# Editing a helical minibinder against a predicted CoA-binding protein

The target is a predicted CoA-binding protein from Bacillaceae, or possibly one domain of it. The site is a patch of helices and loops, met by the third and fourth helices of a 93-residue minibinder.

Target sequence: MVKHNSDQIKKLFTNTKTIAVVGLSDNPNRISYQVSRVMQSAGFKIIPVNPNIESALDEPAYATLYDIPESIEIVNVFRKSIFLKDIARATYNIGCPVLWAQQGVIDEELNCLYNDKLIVIMDTCIKLAYQQIGINRHN

Starting binder: NNEPISEEAREQFRELHRLLEEMARRNPRQREDFERLIRVVRELMRSGTRREGREQMDALLKLAREVFRQHPELEEERREFYEEMDKAQELMQ

In silico complex, binder last:
């Protein structure tokens, strides 16, 4: 797994306006909702990608990444690892530069498959990474 | 990556080509843009190896992103194109 240093992560967040969240639940008790709400409160636009809901966090949901009509800087993934290759392919296809898979979501082949094509972060909570960068910067 | 392209993948390239031709017919105002995409698919169809095919598929994706960004009203075409492209990429992995 390729590691990214704090300067790379900080630059990544500085360049981000919109995060598409694959597997975002509309249930406030689910971790996908709780993490995404924190990121939304931090000022990122959250686009839910989940074919089973109409909306989450006051944003309309889309069934697939291909249905989103606007530019996306991060695709954040709360899905089982078996889906990650398909999600990575869609992330690359729509021109989104970053795939960010949450804790427990890993595919060991992705860094090789997408070297120089996609920034791949796996097994990492986006909320905790953002808070770590912000805390260090403001402290 | 010197491996030949499977017949199943070649059939999917032909489906992609037919889809783009239909899009050009349905959308005369964007005909030139779809014809640009069709020319790249024709180069993809001429590829002999999986490596060559993947390079042409990346070129097609780059052009398609440009076309659909400039024409956001083509929502159904964008979805249909990427869904067929996704199938082709899976067959080419």
């Amino acid at each position: 797994m390729v590691k990214h240093n704090s300067d790379q992560i900080k630059k990544l967040f500085t360049n981000t306006k919109t995060i598409a969240v694959v597997g975002l639940s509309d249930n406030p008790n689910r971790i996908s909702y709780q993490v995404s709400r924190v990121m939304q409160s931090a000022g990122f636009k959250i686009i839910p990608v989940n074919p089973n809901i109409e909306s989450a966090l006051d944003e309309p949901a889309y069934a697939t990444l291909y249905d989103i009509p606007e530019s996306i800087e991060i695709v954040n993934v709360f899905r089982k690892s078996i889906f990650l290759k398909d999600i990575a392919r869609a992330t690359y296809n729509i021109g989104c530069p970053v795939l960010w898979a949450q804790q427990g979501v890993i595919d060991e082949e992705l860094n090789c498959l997408y070297n120089d094509k996609l920034i791949v972060i796996m097994d990492t909570c986006i909320k905790l990474a953002y808070q770590q960068i912000g805390i260090n910067r403001h402290n | 990556n010197n491996e030949p392209i499977s017949e199943e993948a070649r059939e999917q390239f032909r489906e992609l080509h037919r889809l783009l031709e239909e899009m050009a017919r349905r959308n005369p105002r964007q005909r030139e843009d779809f014809e640009r995409l069709i020319r790249v698919v024709r180069e993809l169809m001429r590829s002999g190896t999986r490596r060559e095919g993947r390079e042409q598929m990346d070129a097609l994706l780059k052009l398609a992103r440009e076309v659909f960004r400039q024409h956001p009203e083509l929502e159904e075409e964008r979805r249909e194109f990427y869904e067929e492209m996704d199938k082709a990429q899976e067959l080419m992995q």

On the target, one helix presents Arg89, Tyr92, Asn93 and Ile94, followed by Gly95 in a loop. Tyr66 and Lys117 flank this stretch.

All structures and binding effects described here come from computation and remain to be tested at the bench. Each round edits the template, meaning the best design so far, and is judged against it.

## Round 1: R79G+E90V

Both edits fall in binder helix 4. Arg79 only grazes target Tyr66 and Asp67, while Glu90 sits near the like charge of target Asp86.

The pair ranks far worse, with no reliable docked structure. Any relief of repulsion may be outweighed by damage to the helix, which glycine and valine both support poorly.

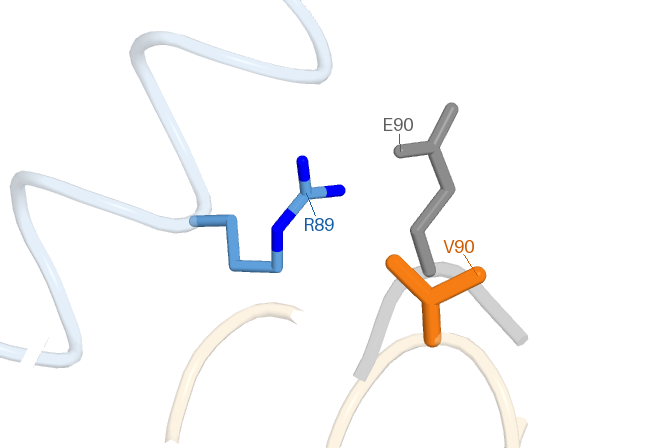
E90V beside target Arg89, with the old side chain in gray, the new one in orange and the target in blue. In every panel, a dashed line is a polar contact in that particular model; a bond that most other predictions lack is treated as absent in the text.

## Round 2: R65H+E90K

Arg65, in binder helix 3, hydrogen-bonds to the backbone of target Tyr92 and Asn93 and rests against Gly95. It becomes histidine, while Glu90, near target Asp86, reverses its charge.

The combination is predicted to weaken binding, and its placement is uncertain. Histidine may miss the backbone that arginine reaches, although either edit could be responsible.

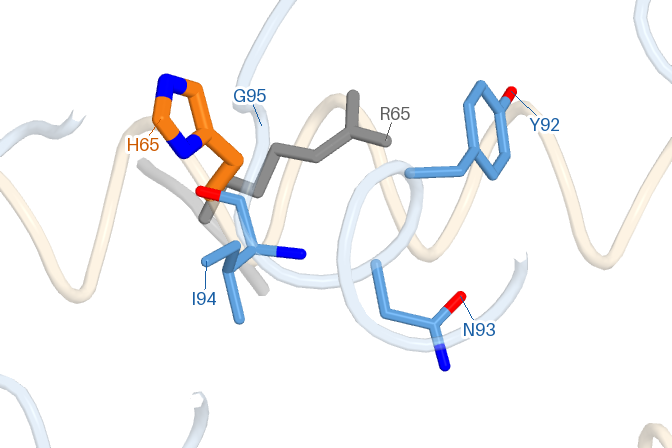
R65H with target Tyr92, Asn93, Ile94 and Gly95.

## Round 3: D58E

Asp58, in binder helix 3, hydrogen-bonds to target Tyr92 and forms a salt bridge with Lys117. Glutamate carries the same charge one carbon farther out.

The ranking is essentially unchanged, so the template stays. Binder Glu58 keeps the hydrogen bond and leans against target Tyr92 but gives up the salt bridge, apparently an even trade.

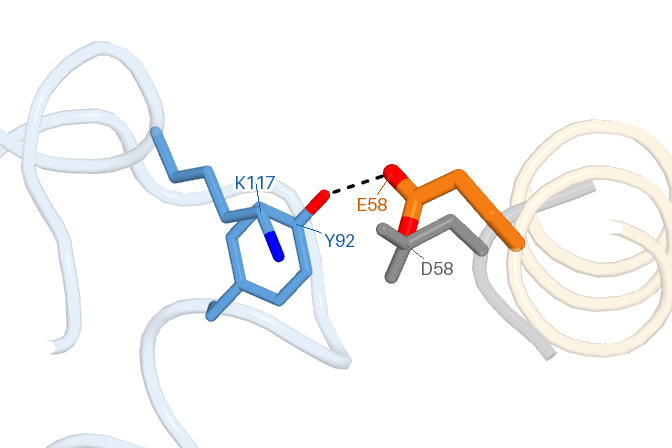
D58E with target Tyr92 and Lys117.

## Round 4: Y82T

Tyr82, in binder helix 4, lies against target Tyr66 and Asn93. Threonine offers a hydroxyl on a small, branched side chain.

This edit is predicted to weaken binding sharply, and no dependable complex emerges. Threonine is probably too short to cover the surface that the ring occupies.

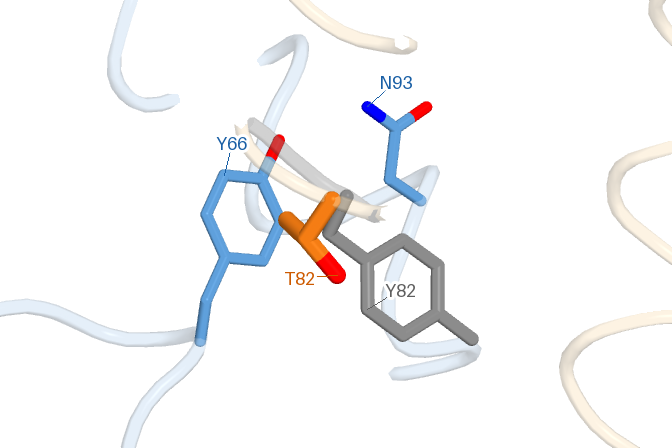
Y82T laid onto the template's pose, with target Tyr66 and Asn93.

## Round 5: L61F+D86E

Leu61, in binder helix 3, nestles against target Tyr92 and Asn93. The binder's Asp86, in helix 4, touches target Arg89 and forms a salt bridge with it. Both side chains grow while keeping their general character.

The variant ranks much worse and cannot be placed with confidence. One or both positions may have little room for extra bulk.

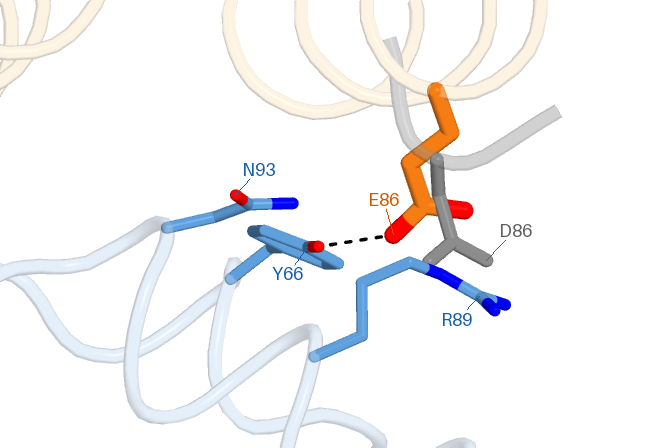
D86E with target Tyr66, Arg89 and Asn93.

## Round 6: Y82Q

Flexible, polar glutamine replaces the binder ring that contacts target Tyr66 and Asn93.

Predicted binding is far weaker, and the bound arrangement is unresolved. Since glutamine and threonine can both hydrogen-bond, polarity alone seems unable to replace tyrosine's shape and reach.

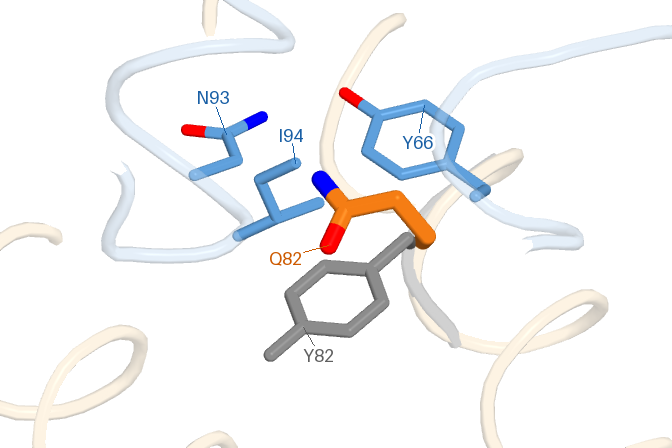
Y82Q superimposed on the template's pose, with target Tyr66, Asn93 and Ile94.

## Round 7: L61Q+R65D

Binder Leu61, which touches target Tyr92 and Asn93, turns polar. Binder Arg65, which bonds to their backbone, turns acidic.

Together the edits rank far worse, leaving no trustworthy interface to inspect. Aspartate cannot donate hydrogen bonds to backbone carbonyls, and glutamine sacrifices nonpolar surface. Either could account for the loss.

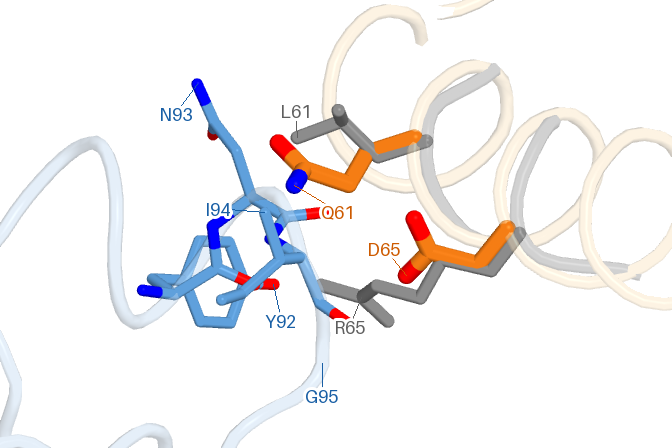
L61Q+R65D laid onto the template's pose, with target Tyr92, Asn93, Ile94 and Gly95.

## Round 8: R65Y+Y82F

An aromatic ring replaces binder Arg65 beside the backbone of target Tyr92 and Asn93. Binder Tyr82, against target Tyr66 and Asn93, loses its hydroxyl.

Binding is predicted to weaken greatly, with no clear docking. A rigid ring may fit poorly at the end of the target helix, or the missing hydroxyl may matter. The starting design remains the template.

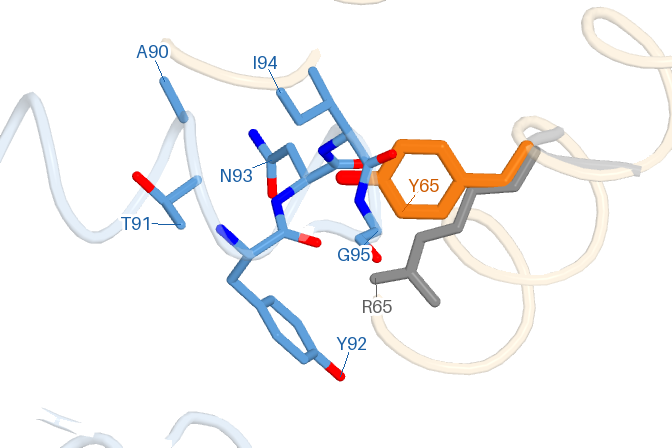
R65Y overlaid on the template's pose, with target residues Ala90 through Gly95.

## Round 9: S6M+Q89T

Ser6 lies in a binder loop and makes no lasting contact with the target. Gln89, in binder helix 4, touches target Arg89 and hydrogen-bonds to Asn93.

The pair ranks better and becomes the template. Thr89 keeps those interactions and also fits against target Asn93. Elsewhere, hydrogen bonds appear from binder Asp86 to target Tyr66 and from binder Gln93 to target Tyr114. The shorter threonine may let helix 4 settle more snugly. Binder Met6 has no steady target contact, but its contribution cannot be separated out.

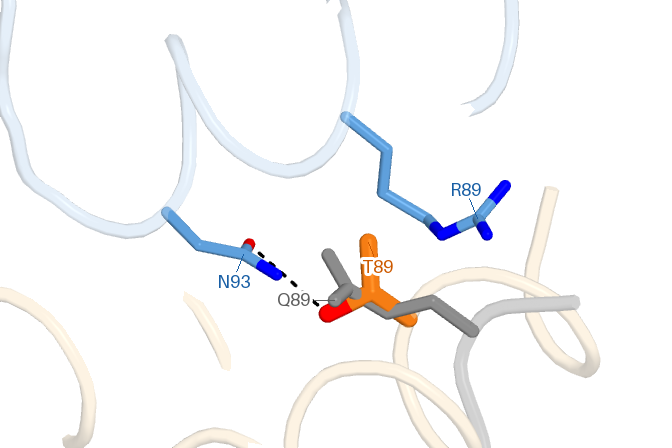
Q89T with target Arg89 and Asn93.

## Round 10: R65N

In this template, binder Arg65 bonds to the backbone of target Tyr92 and Asn93 and lies across Ile94 and Gly95. Asparagine is shorter and neutral.

The edit is predicted to strengthen binding greatly and is carried forward. Asn65 retains the backbone bond to target Asn93 and the contact with Ile94, while binder Thr89 now reaches target Tyr92. Positive charge thus appears unnecessary here. A compact amide may satisfy the backbone with less flexibility to lose, and allow a closer fit.

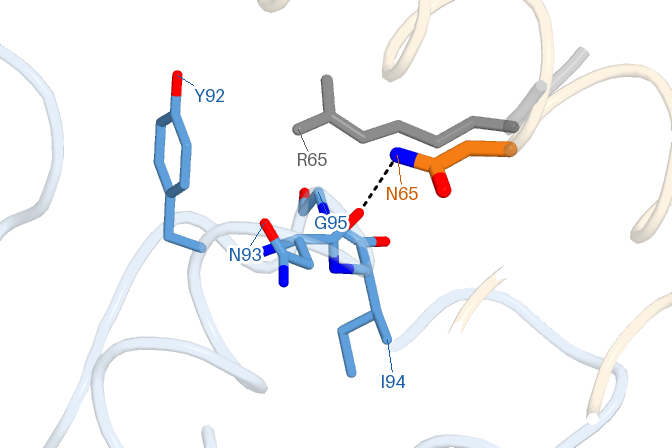
R65N with target Tyr92, Asn93, Ile94 and Gly95.

## Round 11: L61K+Y82F

Binder Leu61, still against target Tyr92 and Asn93, becomes a charged lysine. Binder Tyr82, now resting on target Tyr66, becomes phenylalanine.

The result ranks far worse and lacks a credible bound structure. Partly burying a charge could be costly. However, both variants containing Y82F fare badly and neither isolates it, so the hydroxyl's role stays open.

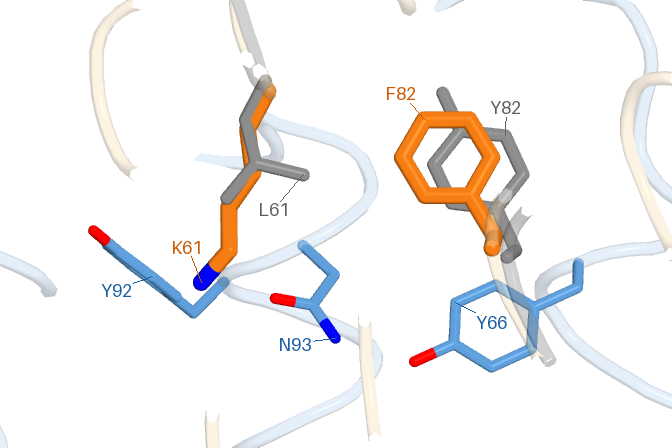
L61K+Y82F laid onto the template's pose, with target Tyr66, Tyr92 and Asn93.

## Round 12: E90K

Binder Glu90 now lies against target Arg89, and its charge is reversed with no accompanying edit.

This is predicted to weaken binding, so glutamate stays. Lys90 still touches target Arg89 but brings like charges together, and binder Thr89 loses contact with target Tyr92. Repulsion plausibly shifts this end of helix 4.

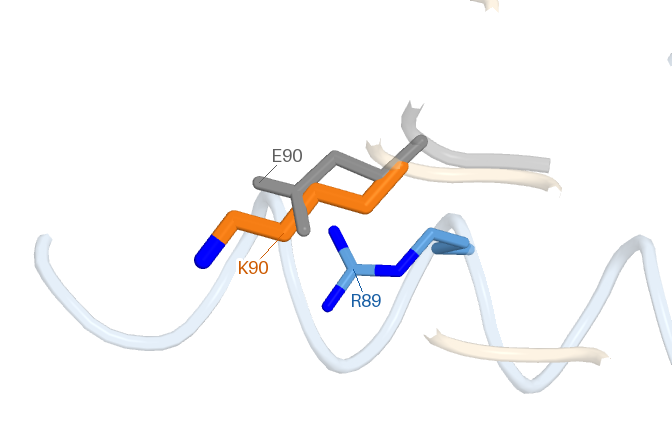
E90K with target Arg89.

## Round 13: D58H+Q93F

Binder Asp58 hydrogen-bonds to target Tyr92. Gln93, the binder's last residue, sits just beyond helix 4 and hydrogen-bonds to target Tyr114. Both receive rings.

The variant ranks better and takes over as the template. His58 meets target Lys117, while Phe93 settles against target Tyr92, Leu113 and Tyr114. Binder Arg69 gains contact with target Glu70. In exchange, binder Arg78 lets go of target Pro69 and the Asp67 backbone, and binder Arg79 loses a salt bridge to Asp67.

Covering a hydrophobic patch with phenylalanine may outweigh the lost polar bonds, though the gain belongs to the pair of edits.

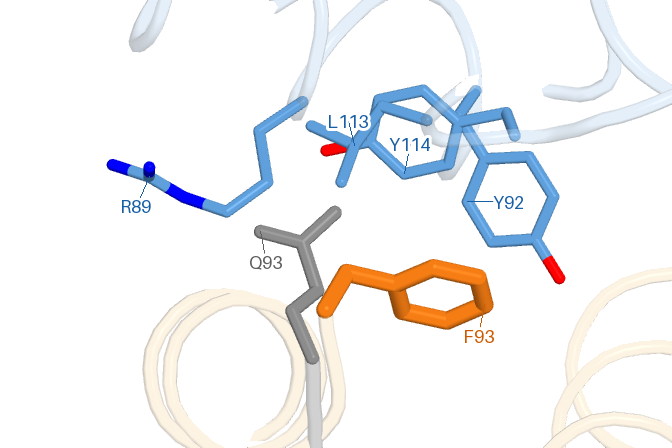
Q93F with target Arg89, Tyr92, Leu113 and Tyr114.

## Round 14: R78F+F93L

Arg78, in binder helix 4, now hydrogen-bonds to the backbone of target Tyr66 and is changed to phenylalanine. Binder Phe93, on target Tyr92, Leu113 and Tyr114, becomes leucine.

Expected binding falls steeply, and the binder finds no well-defined position. A phenylalanine side chain cannot supply the backbone bond, and leucine offers less flat surface to the tyrosines. Both changes may contribute.

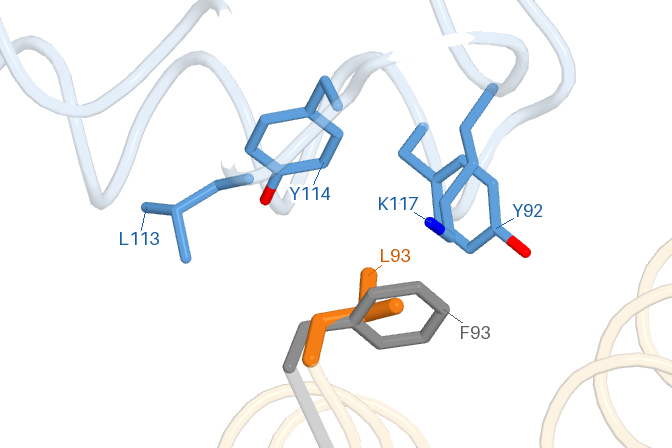
F93L with target Tyr92, Leu113, Tyr114 and Lys117.

## Round 15: T89E

Binder Thr89 is tucked among target Arg89, Tyr92 and Asn93, with a hydrogen bond to the last. Glutamate adds length and negative charge.

The edit ranks far worse, and its contacts cannot be reliably assigned. Despite the nearby arginine, this close-fitting spot probably accommodates a carboxylate poorly. The similarly sized glutamine docks in the starting design, suggesting that length is not the only problem.

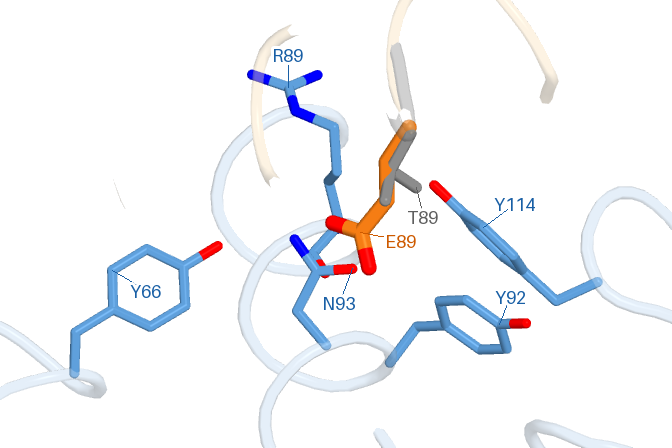
T89E superimposed on the template's pose, with target Tyr66, Arg89, Tyr92, Asn93 and Tyr114.

## Round 16: R69A+D86S

Arg69, in binder helix 3, lies along target Glu70 and Ser71 and bonds to the Ile94 backbone. Binder Asp86 hydrogen-bonds to target Tyr66 and pairs with Arg89. Both become smaller and neutral.

These edits are predicted to weaken binding severely, with no convincing complex, and the template is retained. Lost polar anchoring on one or both helices is the likely cause.

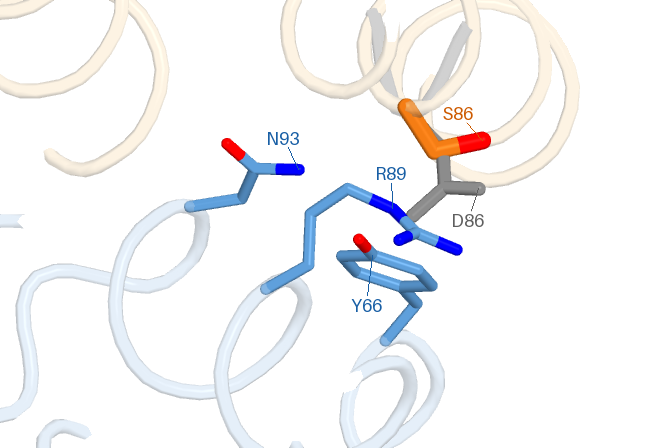
D86S laid onto the template's pose, with target Tyr66, Arg89 and Asn93.

## The resulting design: S6M+D58H+R65N+Q89T+Q93F

The best design is the template established in round 13. It ranks far better than the starting binder, and its interface is predicted with confidence.

Final binder: NNEPIMEEAREQFRELHRLLEEMARRNPRQREDFERLIRVVRELMRSGTRREGREQMHALLKLANEVFRQHPELEEERREFYEEMDKATELMF

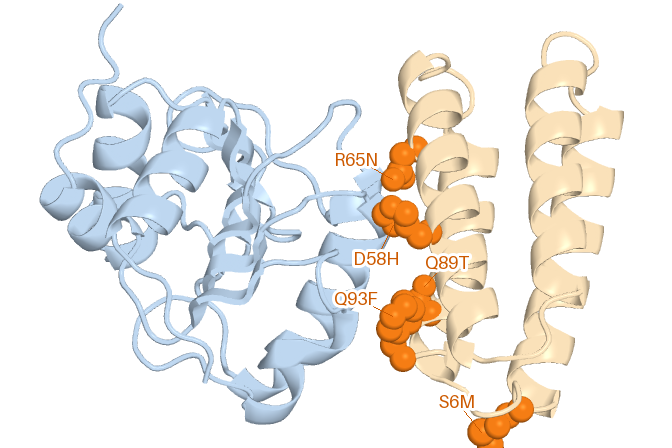
The whole final complex, with the target in pale blue, the binder in pale orange and side chains that differ from the start as orange spheres.

## What this target wants from a binder

On binder helix 3, the predictions favor leucine at 61 against target Tyr92 and Asn93, and a compact hydrogen-bond donor at 65. Asn65, which in the final design bonds to the backbone of target Asn93 and Ile94, is the only gain traced to a single edit. Binder Arg69 also engages that backbone. Position 58 appears more tolerant, accommodating either acid or, alongside Q93F, histidine.

On binder helix 4, they favor tyrosine at 82 against target Tyr66, with binder Arg78 reaching that residue's backbone. Small, neutral threonine suits position 89, and acids at 86 and 90 complement target Arg89. At the binder's tip, an aromatic residue at 93 covers target Tyr92, Leu113 and Tyr114.

Single edits argue against trading the ring at binder position 82 for a smaller polar group, or placing glutamate at 89 or lysine at 90. Paired edits warn, less specifically, against bulkier or polar residues at 61, rings or an acid at 65, helix-weakening residues in helix 4, and replacing binder Arg69, Arg78, Asp86 or Phe93.